Editing a minibinder against a sugar phosphate isomerase/epimerase

The starting design is a 93-residue minibinder that lays two helices and their connecting loop against a sugar phosphate isomerase/epimerase from Pseudomonadota. All structures and outcomes here come from comparing computer predictions, and nothing is measured.

Target sequence: MKKSYPLSFQMFSARDTVPLKTQLAELAKLGYENVEPFGALYADPIEFRKELDANGLSALSGHFDLSMLEADTEKAIHIANTLGIEIVIAPWLDPSLRPTDANGWKALGARLAVLQKKFAKAGLTFAWHTHDFEFIRLPDGSFPVEHIFEGNSVGLELDVAWVIRAAADPLVWLEKYSDRLVAVHVKDIAPQGQNLEQDGWADLGVGVVDWKRIWPVVNRAEPRVAVLEHDRPGDWIRFAKNSAAAFRALVSE

Starting binder sequence: MSIKNPEFREFLRELMREIIKEQYENIRNNLDLLKGHREEILKKPFDSVYPQLKYQLKKKGFEDYAFTPEDKKELFKMFMELVAEFMLEDEKQ

Predicted starting complex, target first:
């Protein structure tokens, strides 16, 4: 029997568009079953949970600022429990804070390991979400991602299209980290020179990423959730609709 | 020492060749995953190669050597030439 993935939406793709209530209603109409919220949405978790429930939506994973997680882990646990989040994810390190050598990235890994242990005690999974910079070789030839996950149990949310933008092979990293792969982002990339107003991203199925070749490798690793995202879609409903159809087709094959 | 000096330029080219050799399979596989589209952004591989070249240059005893912005442009051209050479060798096999 094939693994089943709820149709899942990264709410960052609808940022600065319409009120939350409207976003959730539109996603429900398109057949979405799960969302991945982010830090701007956590001001009133009780109200957010009511809106999720009203639309039949879960929030199995959520993005939290690393600084917030370290400063107030108990608040993050409270938000997660209120929303039903099972996978707490730190998605970003400001460029000014990014180490330039292996030891600096190992230090980040140690910080994430502390968080992982705290969340595990609360019954929650903690993961790091990758972009491109973790897959760009350091001057010594090593990869930041290798140092981040060295010697710890931190989970991975792999953003496959960002690995491709790093000029790295996502199949290598999907295989290497299959045991810690708790989630993936499913995104597409426009042909060179197209969708410049969308930072070169595309709706799933409209771009050039060979997801038919990549998806079997993702599926073999059995992440708990696969989340659709477009960092800057302009028309987020078009993105949500096109990508839902493409994802359904991708996973049925 | 200057990138305009032919002997130093060839030395830099060979250092860069070895760096690219270590990651060429990764670059090729990345391009193959774009459904045959090979016009994708190649700046990202150079962003990785350039710091590695500087690191290797320091290890070879050029600790105080610094590239100018114009040097970096010439190194990018050199990078593109080398990648093209690897692709041609790959196609012959």
């Amino acid at each position: 029997m094939k693994k089943s993935y709820p149709l899942s939406f990264q709410m960052f793709s609808a940022r600065d568009t319409v009120p939350l209530k409207t976003q959730l209603a539109e996603l429900a109409k398109l057949g979405y079953e799960n969302v991945e919220p982010f830090g701007a949405l956590y001001a009133d978790p009780i109200e957010f949970r009511k809106e999720l429930d009203a639309n039949g939506l879960s929030a199995l994973s959520g993005h939290f600022d690393l600084s917030m997680l370290e400063a107030d882990t108990e608040k993050a646990i409270h938000i997660a429990n209120t929303l039903g989040i099972e996978i707490v994810i730190a998605p970003w390190l400001d460029p000014s804070l990014r180490p330039t050598d292996a030891n600096g990235w190992k230090a980040l890994g140690a910080r994430l390991a502390v968080l992982q242990k705290k969340f595990a005690k609360a019954g929650l999974t903690f993961a790091w979400h990758t972009h491109d910079f973790e897959f760009i070789r350091l001057p010594d030839g090593s990869f930041p991602v290798e140092h981040i996950f060295e010697g710890n149990s931190v989970g991975l949310e792999l953003d496959v299209a960002w690995v491709i933008r790093a000029a790295a092979d996502p199949l290598v990293w999907l295989e290497k980290y299959s045991d810690r792969l708790v989630a993936v982002h499913v995104k597409d990339i426009a042909p060179q020179g197209q969708n410049l107003e969308q930072d070169g991203w595309a709706d799933l199925g409209v771009g050039v990423v060979d997801w038919k070749r990549i998806w079997p490798v993702v599926n073999r690793a059995e992440p708990r959730v696969a989340v659709l995202e477009h960092d800057r879609p302009g028309d987020w409903i078009r993105f949500a609709k096109n990508s839902a159809a493409a994802f359904r087709a991708l996973v049925s094959e | 020492m200057s990138i305009k000096n032919p002997e130093f330029r060839e030395f830099l080219r060979e250092l860069m060749r070895e760096i690219i050799k270590e990651q060429y399979e990764n670059i090729r596989n990345n391009l193959d995953l774009l459904k045959g589209h090979r016009e994708e952004i190649l700046k990202k591989p150079f962003d990785s190669v350039y710091p590695q070249l500087k690191y290797q240059l320091k290890k070879k005893g050029f600790e105080d050597y610094a590239f100018t912005p114009e040097d970096k442009k010439e190194l990018f051209k050199m990078f593109m030439e080398l990648v093209a050479e690897f692709m041609l060798e790959d196609e012959k096999q």

On the binder's first helix, Asn26, Asn29 and Asn30 form hydrogen bonds to the target between Ile164 and Asp169, and Leu33 rests against a largely nonpolar patch. In the binder's loop, Leu34 and Lys35 lie along target Val208. The second helix pairs its Lys44 with target Asp132 and sets its Gln52 and Tyr55 against target Pro139. Each trial edits the best design so far, called the baseline.

Trial 1 makes the edit Leu34Phe in the binder's loop, and computed binding goes down sharply. Leucine sits against target Ile164 and Val208, whereas the phenylalanine variant cannot be placed reliably on the target. Both side chains are hydrophobic, so the likely problem is fitting a larger, rigid ring there.

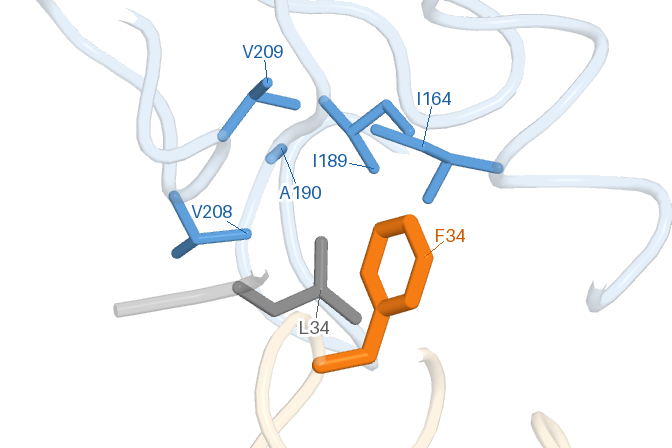
Leu34Phe laid onto the earlier pose, with the old side chain in gray, the new one in orange, and target residues including Ile164 and Val208 in blue. These views use one predicted model apiece and draw its polar contacts as dashes; the description keeps to bonds found in a majority of the models.

In trial 2, Glu39Asp in the second helix is predicted to be advantageous. The edit keeps the negative charge and shortens the side chain by one carbon. Either residue only grazes target Gln192, so the contacts do not explain the gain. Asp39 enters the baseline.

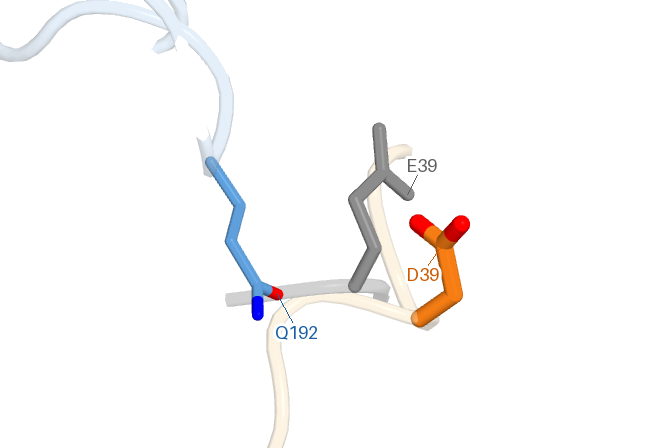
Glu39Asp beside target Gln192.

Trial 3 repeats Leu34Phe with Asp39 in place, and the design is predicted to bind much more weakly. Leucine's fit against target Ile164 and Val208 again gives way to an uncertain placement, suggesting that the change at binder position 39 does nothing to accommodate the ring.

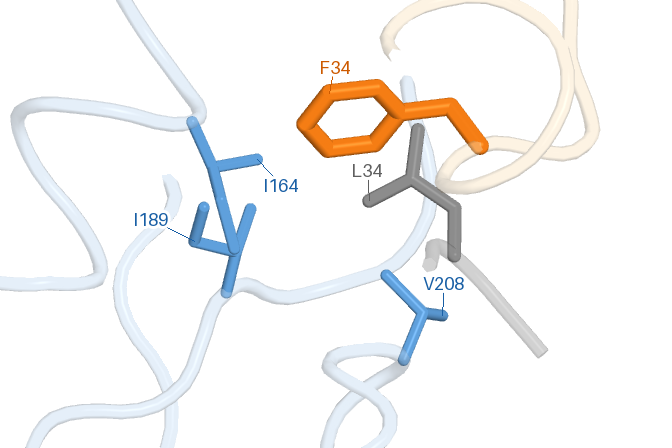
Leu34Phe overlaid on the earlier pose, near target Ile164, Ile189 and Val208.

With Asp32Ala in the first helix, trial 4 makes the modelled interaction much stronger. The aspartate hardly meets target Arg213, but the alanine forms a hydrogen bond to it through its backbone. Elsewhere, binder Leu34 gains contact with target Val209, binder Asp39 makes a backbone hydrogen bond to target Gln192, and binder Glu40 forms a salt bridge with target Arg165. Alanine is small and favors helices, so it may let this whole stretch settle more closely. The baseline now includes Ala32.

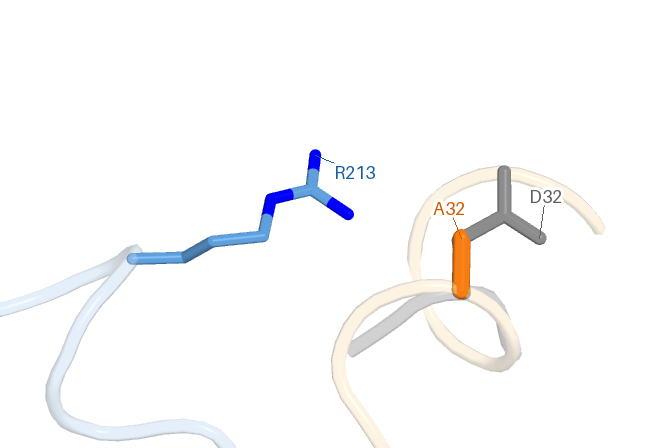
Asp32Ala next to target Arg213.

Trial 5, Ser48Ile in the second helix, is predicted to be very damaging. Serine lies against target Ile136 and Arg137, and with isoleucine no dependable arrangement emerges. A bulky, branched side chain may simply lack room, even with a hydrophobic neighbor on offer.

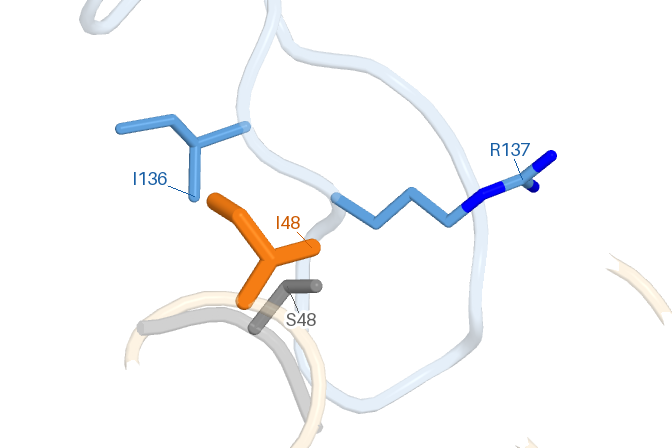
Ser48Ile superimposed on the earlier pose, by target Ile136 and Arg137.

Trial 6 reverses a charge on the same helix with Lys44Glu, and computed binding falls steeply. Lysine forms a salt bridge with target Asp132 while resting on target Ile136, Ala166 and Ala167. The variant's position is uncertain, but glutamate would plausibly turn that attraction into repulsion.

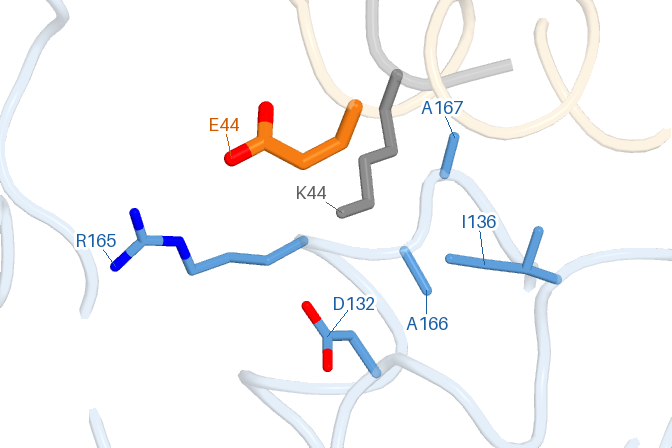
Lys44Glu with target Asp132, Ile136, Ala166 and Ala167.

Asp39Glu restores the original residue in trial 7, and the modelled interaction gets far weaker. In the current baseline, the aspartate leans on target Gln192 and hydrogen-bonds to it through both backbone and side chain. With glutamate, the binder finds no convincing placement. The starting design accommodates glutamate, so its extra length seems to matter more once Ala32 is present.

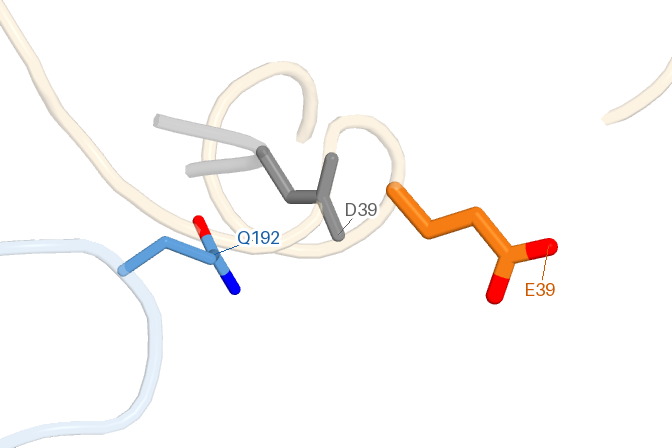
Asp39Glu laid onto the earlier pose, beside target Gln192.

Trial 8 combines Arg38Val in the loop with Lys44Asp in the second helix, and the result is predicted to bind far more weakly. The arginine, though near the similarly charged target Arg165, touches target Val208 and hydrogen-bonds to the backbone of target Ala190 and Pro191. Valine's side chain cannot make such bonds, and aspartate cannot replace lysine as a partner for target Asp132. The variant has no clear docking position, and this trial cannot divide the loss between the edits.

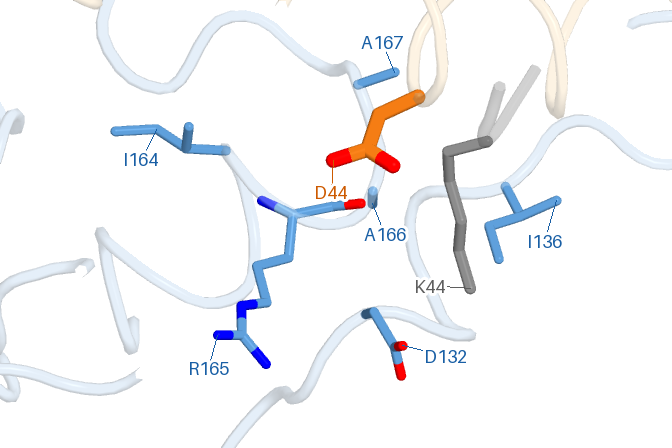
Lys44Asp, one edit of the pair, with target residues including Asp132, Ile136 and Ala167.

In trial 9, Leu33Gln at the end of the first helix sends computed binding far down. Leucine nestles against target Pro170, Leu171, Arg213 and Ile214, and its backbone hydrogen-bonds to that of target Asp210. The glutamine variant yields no trustworthy complex, perhaps because a polar amide suits this greasy patch poorly.

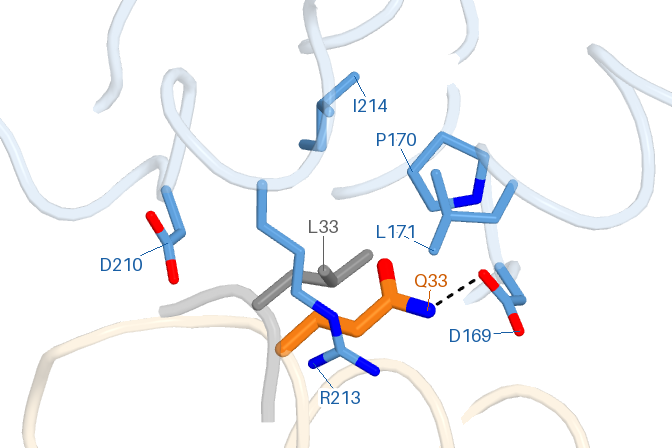
Leu33Gln with target Pro170, Leu171, Asp210, Arg213 and Ile214.

Trial 10 introduces Asp39Tyr, which is predicted to be strongly damaging. Tyrosine keeps the backbone hydrogen bond to target Gln192 but loses aspartate's side-chain bond and close contact with it. Binder Ala32 also loses its bond to target Arg213, binder Glu40 its salt bridge to target Arg165, and binder Asn30 its packing against target Ile164. New hydrogen bonds from binder Gln23 to target Arg137, and from the binder's Glu40 backbone to target Gln192, apparently do not compensate. Together with the glutamate results, this suggests that the position suits a short polar side chain.

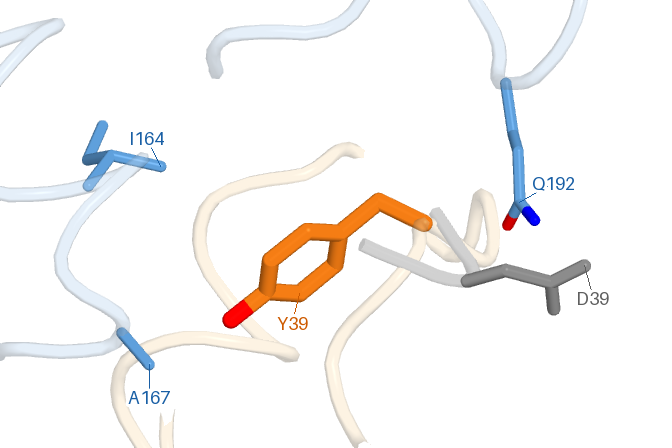
Asp39Tyr with target Gln192, Ile164 and Ala167.

Under the loop edit Arg38Glu, in trial 11, the modelled interaction becomes much weaker. An acid might seem a good neighbor for target Arg165, yet the variant cannot be positioned with confidence. Glutamate cannot donate arginine's hydrogen bonds to the backbone of target Ala190 and Pro191, and those may matter more than the nearby like charge.

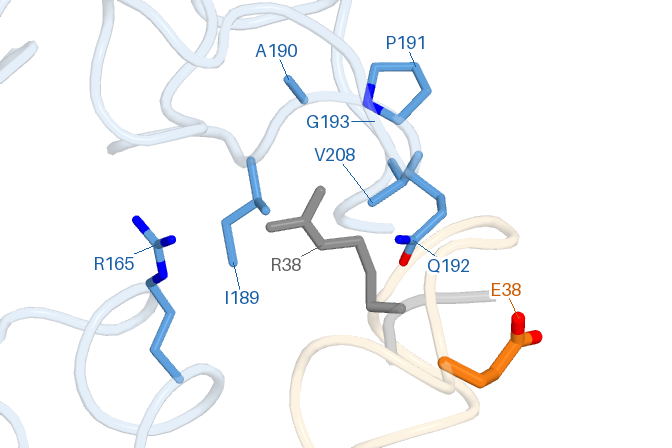
Arg38Glu overlaid on the earlier pose, among target Arg165, Ala190, Pro191 and Val208.

Trial 12 makes another loop edit, Lys35Glu, and computed binding drops a long way. Lysine lies against target Val208 and Asp210 and shares a backbone hydrogen bond with that valine. Where the variant sits is unclear, but a negative charge beside target Asp210 is a plausible cause.

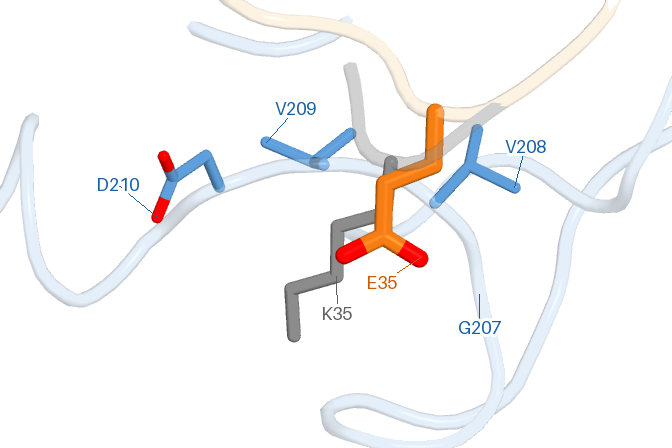
Lys35Glu with the target stretch from Gly207 to Asp210.

Trial 13 pairs His37Tyr in the loop with Glu40Asp in the second helix, and the design is predicted to bind more tightly. Histidine only brushes target Gln192, while the larger tyrosine rests against it. The shorter acid keeps the salt bridge with target Arg165. Binder Arg38 gains contact with target Gln192 and a hydrogen bond to the backbone of target Gly200, although binder Asn30 and Ile41 stop packing against target Ile164. A closer fit around target Gln192 may explain the gain, but neither edit is tested alone. Both join the baseline.

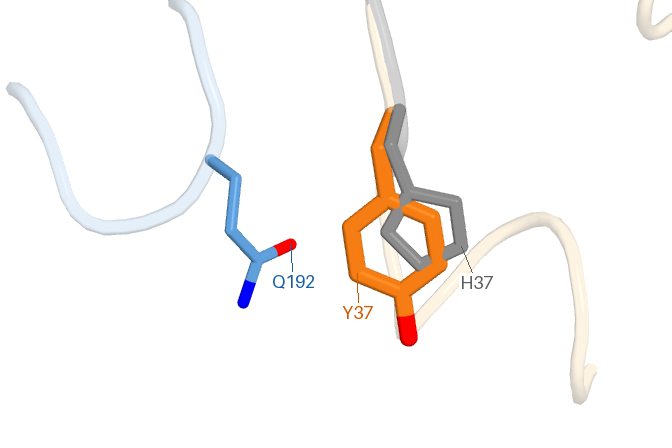
His37Tyr, one edit of the pair, beside target Gln192.

In trial 14, Leu33Lys in the first helix is predicted to be highly damaging. Lysine retains leucine's contacts with target Pro170, Leu171, Arg213 and Ile214 and the backbone bond to target Asp210. It even adds a salt bridge with target Asp169, and binder Asn30 regains its packing against target Ile164. These contacts do not account for the loss. One inference, which also fits glutamine, is that pulling a polar group out of water onto this patch is costly.

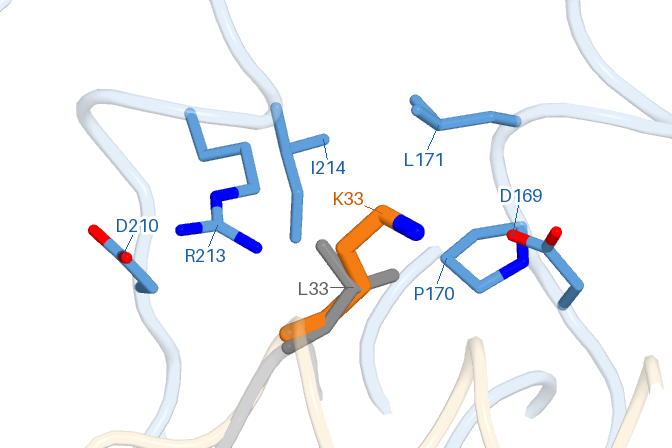
Leu33Lys with target Asp169, Pro170, Leu171, Arg213 and Ile214.

The best design overall is the baseline from trial 13, carrying Asp32Ala, His37Tyr, Glu39Asp and Glu40Asp. It is predicted to bind much more tightly than the starting design, and its interface is modelled with confidence.

Final binder sequence: MSIKNPEFREFLRELMREIIKEQYENIRNNLALLKGYRDDILKKPFDSVYPQLKYQLKKKGFEDYAFTPEDKKELFKMFMELVAEFMLEDEKQ

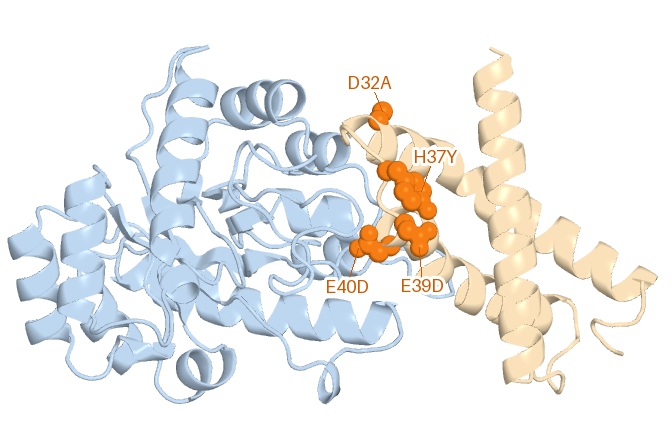
The whole final complex, with the target in pale blue, the binder in pale orange, and side chains that differ from the start as orange spheres.

Against this target, the predictions favor a binder with leucines at 33 and 34, the first on the patch around target Leu171 and Ile214, the second against target Ile164 and Val208. They favor long, positive side chains at binder positions 35, 38 and 44, facing target Asp210, the backbone near target Ala190, and target Asp132, respectively. Compact residues fare best at binder positions 32, 39 and 48: alanine by target Arg213, aspartate by target Gln192, and serine by target Arg137. Binder Tyr37 and Asp40 are favored as a pair, with the ring on target Gln192 and the acid at target Arg165. The first helix's asparagines supply further hydrogen bonds, though no trial tests them.

On the binder, the predictions argue against polar or charged residues at 33, phenylalanine at 34, larger side chains at 39 and 48, and acids at 35, 38 and 44.